Designing a minibinder against a Gar1-like small nucleolar RNP protein

A proline, set just after a glycine in a surface loop, is the landmark of this site on the Gar1-like small nucleolar RNP protein from Methanosarcinales. The binder is an 86-residue miniprotein. All structures and binding changes described here are computed, not measured.

Target sequence: MKRLGTVVQVVAQQGLLVRGDNIKPDTSLRDLPRINSVVVDKSVKRIGKVNGVIGPVKSPYITIKVFGDVSGPELKKYLNEKVYVK

Starting binder: GKKVVRLKPRKRGRIILFEVEGEDIKESEKEALAEVVEILFSEGPKKDEIEIPEKENLGVKRIKTKVLNYDPEKDEVDAELEIEFQ

Predicted complex (target, then binder):
Amino acid sequence: MKRLGTVVQVVAQQGLLVRGDNIKPDTSLRDLPRINSVVVDKSVKRIGKVNGVIGPVKSPYITIKVFGDVSGPELKKYLNEKVYVK
Amino acid sequence: GKKVVRLKPRKRGRIILFEVEGEDIKESEKEALAEVVEILFSEGPKKDEIEIPEKENLGVKRIKTKVLNYDPEKDEVDAELEIEFQ
């Protein structure tokens, strides 16, 4: 289980924006999280999938498409929480 | 205050990355840039003004965009952004 980063925003239509905490500036695209990787919380509960990577090369953000069974209030509880890829 | 930033975001599938040449860009401003760039590619590169939804914790009031060029072979936009802070 690899740390992806910290959730900084809930985005409309079942999305999360994650600040990538674990990406080195001298790293090629290979160190970016793979699209469609399953995202979990610290209890290994499935949250969604990596939808994309966007932002400055040295400070990338990851977009997550959240599974449809996760409610709006449940999404908000992830703010400022760490999330991981399996 | 206002900042002017020149960006050349390039979309490669669901990965959109750019270099930031300004030294005085805060983390919240980088987050706002990522969101604007996402909107720019999703709605088309001809938007003159992008409204950021009410997100007071970002410290950004408005971002105006000026698309200087679009290279369809690279899927790369050359844009100048004027960022107005709260």

The proline is target Pro56. In the starting design, the binder's second strand runs alongside it, with Arg14 (in the preceding loop), Ile16 and Phe18 making backbone hydrogen bonds to the target's Val53–Val57 stretch. The binder's first helix lies across target Gln9, Ile54, Pro56 and Tyr61. Each round is compared with the current lead, initially this design.

Round 1. As a result of Glu35→Gln, predicted affinity is neither gained nor lost. The binder's helix glutamate only grazes target Gln9, whereas glutamine, which can donate as well as accept, forms a hydrogen bond with it. The bond brings no evident benefit, and the edit is not kept.

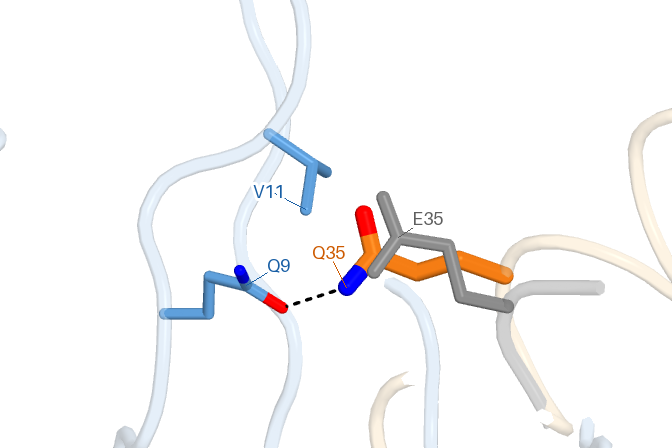
Glu35→Gln beside target Gln9 and Val11, with the old side chain gray, the new one orange and target residues blue. Dashes in these pictures mark polar contacts in a single prediction; the text goes by what most predictions agree on, which may be fewer bonds.

Round 2. Once Ile16→Met, Leu17→Met and Glu31→Ser are introduced, the design is predicted to bind far more weakly. Binder Ile16 pairs with the target backbone and rests against Ile54, its neighbor Leu17 skims the target, and helix residue Glu31 meets target Val8, Gln9 and Tyr61. The variant cannot be placed reliably. Flexible methionines may support the strand less well, but no single edit can be blamed.

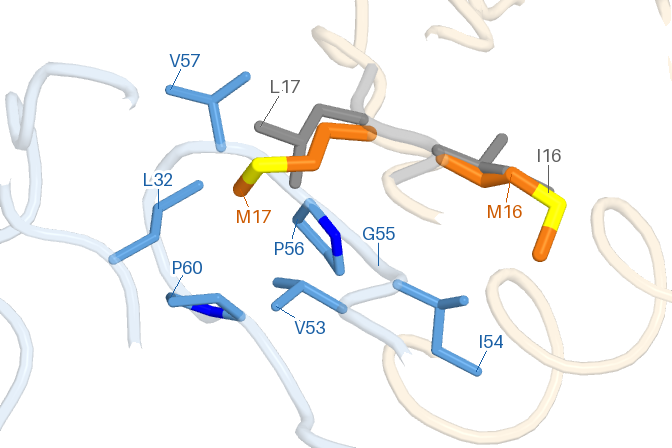
Leu17→Met and Ile16→Met near target Leu32, Val53–Val57 and Pro60.

Round 3. Leu40→Ile — predicted call: no difference. Neither isomer at this binder helix position keeps in contact with the target. A salt bridge appears between binder Glu31 and target Arg19 without improving the result, and the lead stands.

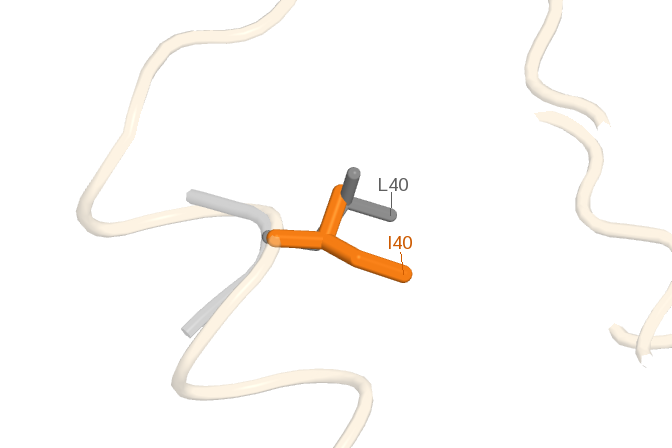
Leu40→Ile, with no target residue near enough to draw.

Round 4. As a result of Arg14→Asn, affinity is expected to fall. Arginine reaches from the binder loop to lie against target Ile35 and Asn51 and hydrogen-bond to the latter. Asparagine retains the Ile35 contact and the backbone pairing with Val53, but bonds to the backbone of Asn51 and no longer rests against that residue. The shorter side chain probably covers too little of this patch, and arginine stays.

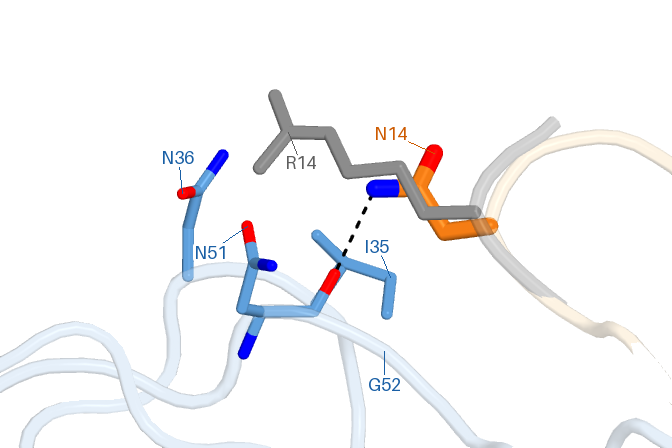
Arg14→Asn near target Ile35, Asn36, Asn51 and Gly52.

Round 5. Once Ala32→Val is introduced, the modelled binder is neither tighter nor weaker. This helix position makes no lasting contact with either side chain, so the extra methyl groups seem to have no target surface to bury. Alanine stays.

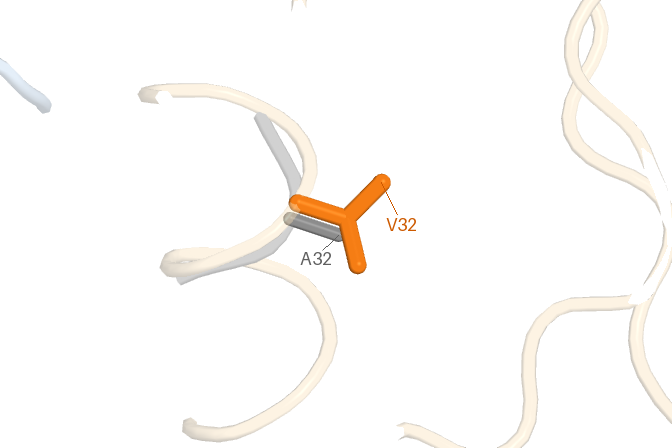
Ala32→Val, with no target residue within drawing range.

Round 6. Glu19→Ala, Glu27→Arg and Glu31→Asp — predicted call: far worse. In the lead, binder Glu19 brushes target Val57, Glu27 sits at the margin of target Arg19 and Tyr61, and Glu31 hydrogen-bonds to Gln9. No trustworthy complex emerges for the variant. Placing a positive charge near target Arg19 could hurt, as could shortening residue 31, but the effects cannot be separated.

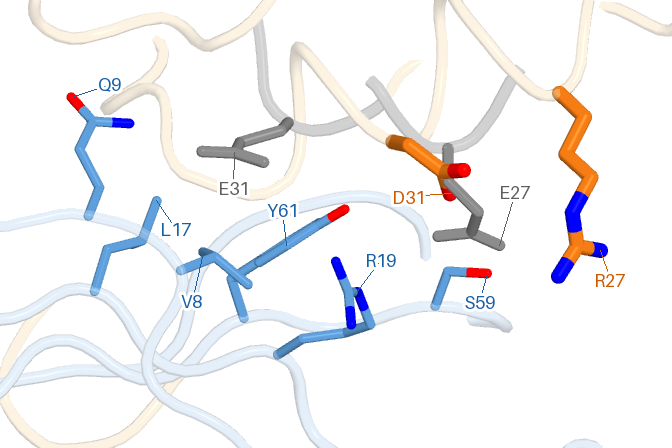
Glu31→Asp and Glu27→Arg, laid onto the earlier design's pose, near target Val8, Gln9, Arg19 and Tyr61.

Round 7. As a result of Glu35→Asp, computed affinity stays about level. Both acids make only glancing contact with target Gln9. Elsewhere, binder Arg14 trades its packing against target Asn51 for a hydrogen bond to that residue's backbone. The edit is set aside.

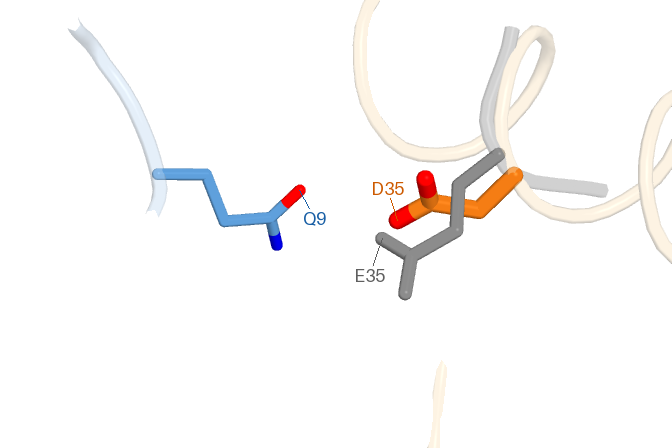
Glu35→Asp beside target Gln9.

Round 8. Once Ile15→Lys is introduced, the design becomes a weaker binder in the prediction. Isoleucine on the binder strand nestles against target Leu32 and Val53. Lysine keeps Val53 and reaches Ile35 but gives up Leu32. A branched hydrocarbon likely suits this nonpolar patch better than a flexible, charged chain, so isoleucine remains.

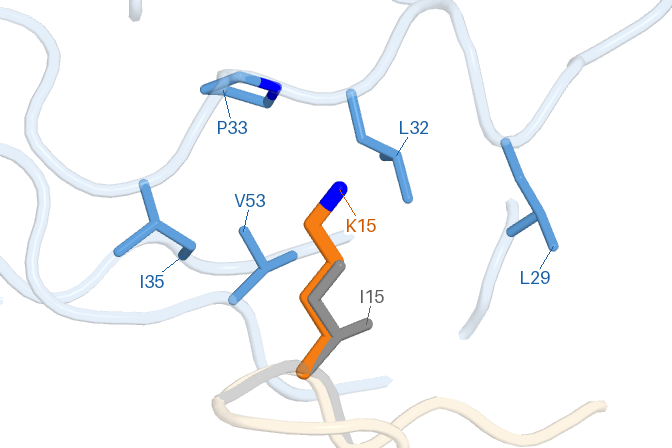
Ile15→Lys among target Leu29, Leu32, Pro33, Ile35 and Val53.

Round 9. Glu31→Arg — predicted call: better. Arginine preserves the contact with target Val8, the hydrogen bond to Gln9 and the backbone hydrogen bond involving Tyr61, though it no longer lies against Tyr61. Next door, binder Lys30 gains a hydrogen bond to the backbone of target Ser59. The helix may sit more favorably, but the contacts at position 31 do not explain the gain. This variant becomes the current lead.

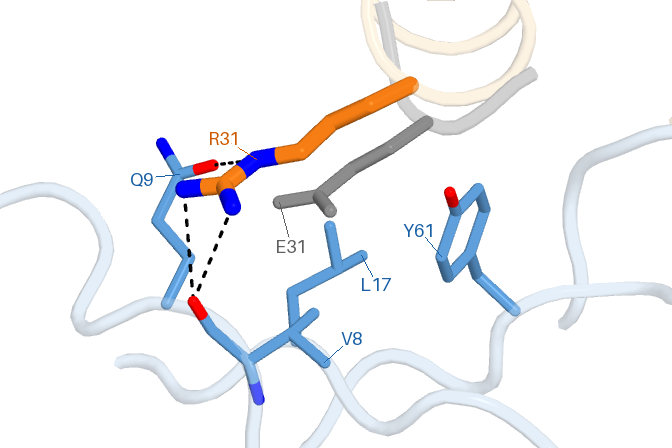
Glu31→Arg near target Val8, Gln9, Leu17 and Tyr61.

Round 10. As a result of Leu17→Ile, Phe18→Gln and Lys30→Gln, a large loss of affinity is predicted. In the lead, binder Leu17 touches target Val57, Phe18 covers Gly55 and Pro56, and Lys30 lies against Pro56 and Tyr61 while bonding to Ser59. The variant has no dependable placement. Aromatic rings pack well against proline, so losing Phe18 is a plausible cause, though it is not tested alone. The lead stands.

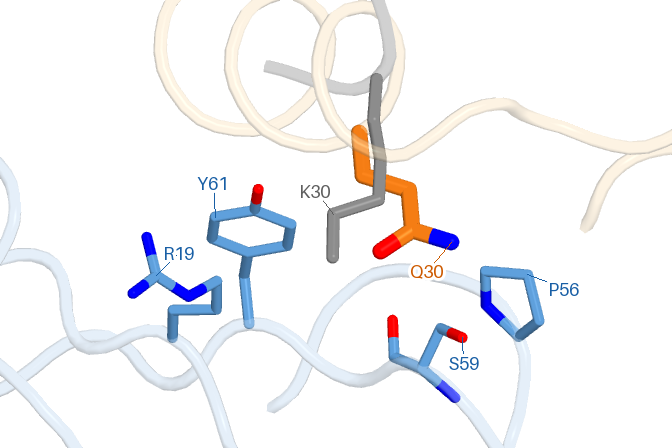
Lys30→Gln near target Arg19, Pro56, Ser59 and Tyr61.

Round 11. Once Glu19→Ala, Glu27→Val and Glu35→Gln are introduced, binding is expected to be far weaker. Binder Glu19 and Glu35 are peripheral, but in the current lead Glu27 forms a salt bridge with target Arg19 and a hydrogen bond with Tyr61. Valine can make neither, and the variant's position on the target is uncertain. Glu35→Gln was harmless in round 1, which points suspicion at the other two edits. None is kept.

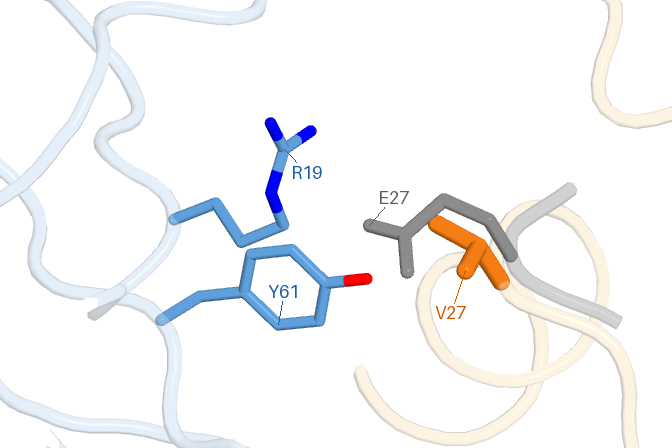
Glu27→Val near target Arg19 and Tyr61.

Round 12. Glu38→Leu — predicted call: no difference. The binder's helix glutamate leans on target Ile54, and leucine extends that contact to Val11. Binder Glu35 and Val37 also pick up contacts with Val11 and Ile54, respectively. However, Lys30 and Arg31 lose their backbone-mediated bonds to target Ser59 and Tyr61, and Arg31 approaches the like-charged target Arg19. Gains and losses may cancel, and the lead is unchanged.

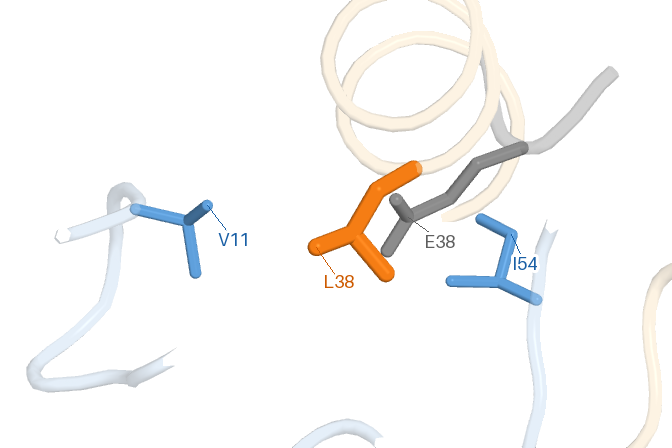
Glu38→Leu beside target Val11 and Ile54.

Round 13. As a result of Ile15→Val, Ile16→Val and Lys30→Trp, modelled affinity drops steeply. The valines trim binder strand residues that meet target Leu32, Val53 and Ile54, while tryptophan puts a bulky ring where lysine bonds to Ser59. No credible arrangement of the complex is found, so lost packing and crowding both remain possible causes. The variant is dropped.

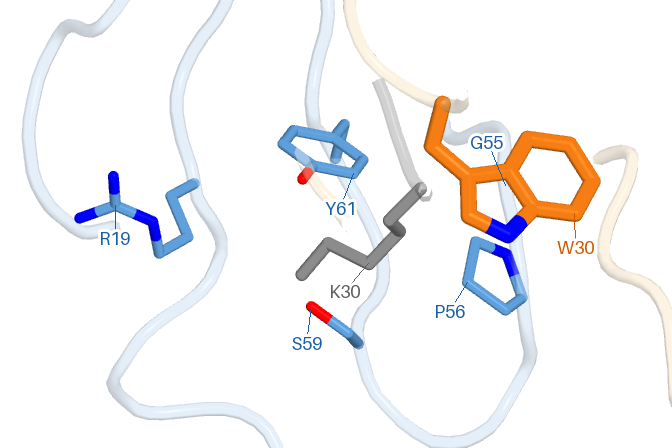
Lys30→Trp near target Arg19, Gly55, Pro56, Ser59 and Tyr61.

Round 14. Once Ile15→Arg, Glu19→Asp and Ala34→Leu are introduced, the predicted binder is a weaker one. Arginine keeps target Val53 and bonds to the backbone of Pro33, but loses Leu32. Aspartate, like glutamate, just brushes Val57, and leucine adds Ile54 to alanine's contact with Tyr61. Binder Lys30 and Arg31 lose their backbone-mediated bonds to Ser59 and Tyr61. Losing Leu32 echoes round 8, though the blame may be shared, and the lead stands.

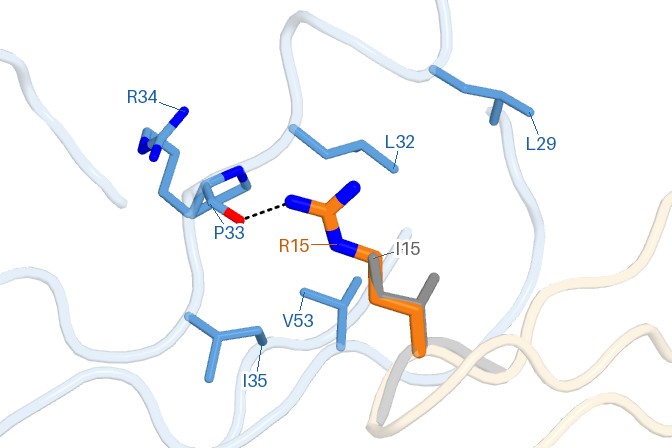
Ile15→Arg near target Leu29, Leu32, Pro33, Arg34, Ile35 and Val53.

Round 15. Glu27→Ser — predicted call: worse. Short, neutral serine gives up the salt bridge to target Arg19 and the hydrogen bond to Tyr61, which it now only grazes. Binder Lys30 loses its contacts with Tyr61 and the Ser59 backbone, and Arg31 its backbone bond with Tyr61. Glutamate appears to steady this end of the helix and is retained.

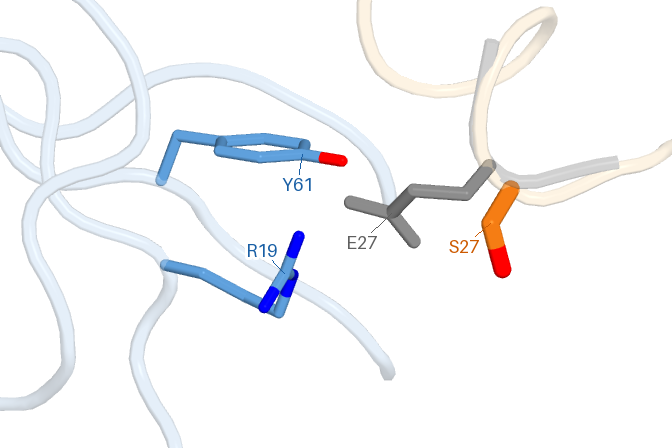
Glu27→Ser near target Arg19 and Tyr61.

Round 16. As a result of Arg31→Pro, Ala32→His and Glu35→Gln, predicted affinity is gained. Proline gives up arginine's contact with target Val8 and its hydrogen bonds, resting against Tyr61 instead. Histidine stays clear of the target, while glutamine hydrogen-bonds to Gln9 and lies against target Leu17. Binder Glu27 loses its bond to Tyr61, and Lys30 its bond to the Ser59 backbone. Proline's ring may suit the tyrosine, and glutamine may take over at Gln9, but neither can be credited alone. All three edits are kept.

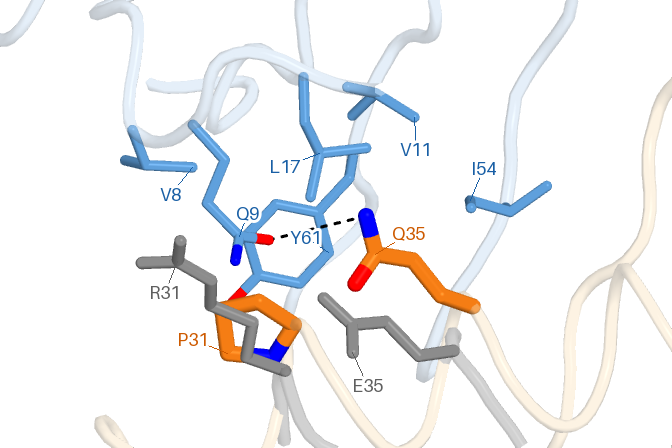
Arg31→Pro and Glu35→Gln near target Val8, Gln9, Val11, Leu17, Ile54 and Tyr61.

The round 16 design is the best overall. It differs from the start by Glu31→Pro, Ala32→His and Glu35→Gln, and is predicted to bind far better, with a confidently modelled interface.

Final binder: GKKVVRLKPRKRGRIILFEVEGEDIKESEKPHLAQVVEILFSEGPKKDEIEIPEKENLGVKRIKTKVLNYDPEKDEVDAELEIEFQ

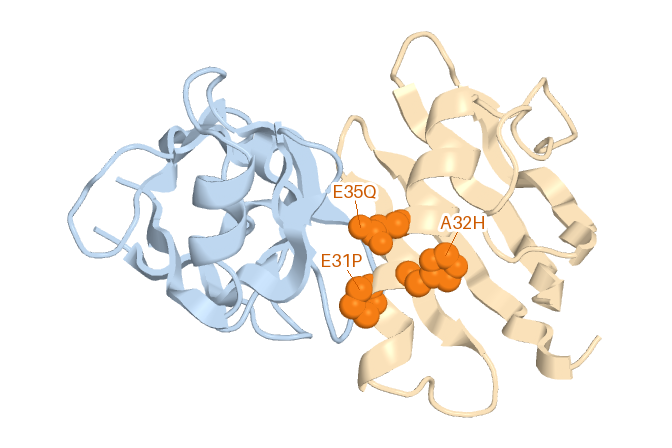
The final complex, with the target pale blue, the binder pale orange and side chains that differ from the start as orange spheres.

The predictions favor a binder that pairs its backbone with the target's Val53–Val57 stretch through positions 14, 16 and 18. They prefer long arginine to asparagine at 14, against target Ile35 and Asn51, and nonpolar isoleucine at 15, against Leu32 and Val53. Binder Phe18 and Lys30 flank target Pro56, with the lysine also bonding to Ser59, though neither is varied alone.

On the helix, the favored combination is proline at 31 against target Tyr61 and glutamine at 35 toward Gln9 and Leu17. Binder Leu17, Ala34 and Glu38 surround target Ile54. Glutamate is preferred at 27, near target Arg19, although its contacts vary between designs. Positions 32 and 40 tolerate the edits tried, and leucine at 38 adds no predicted benefit.

The edits to avoid are a long positive side chain at 15 and a shorter, neutral one at 14 or 27. Changing several residues at once also calls for caution, since every such variant that alters the pairing strand is predicted to bind worse.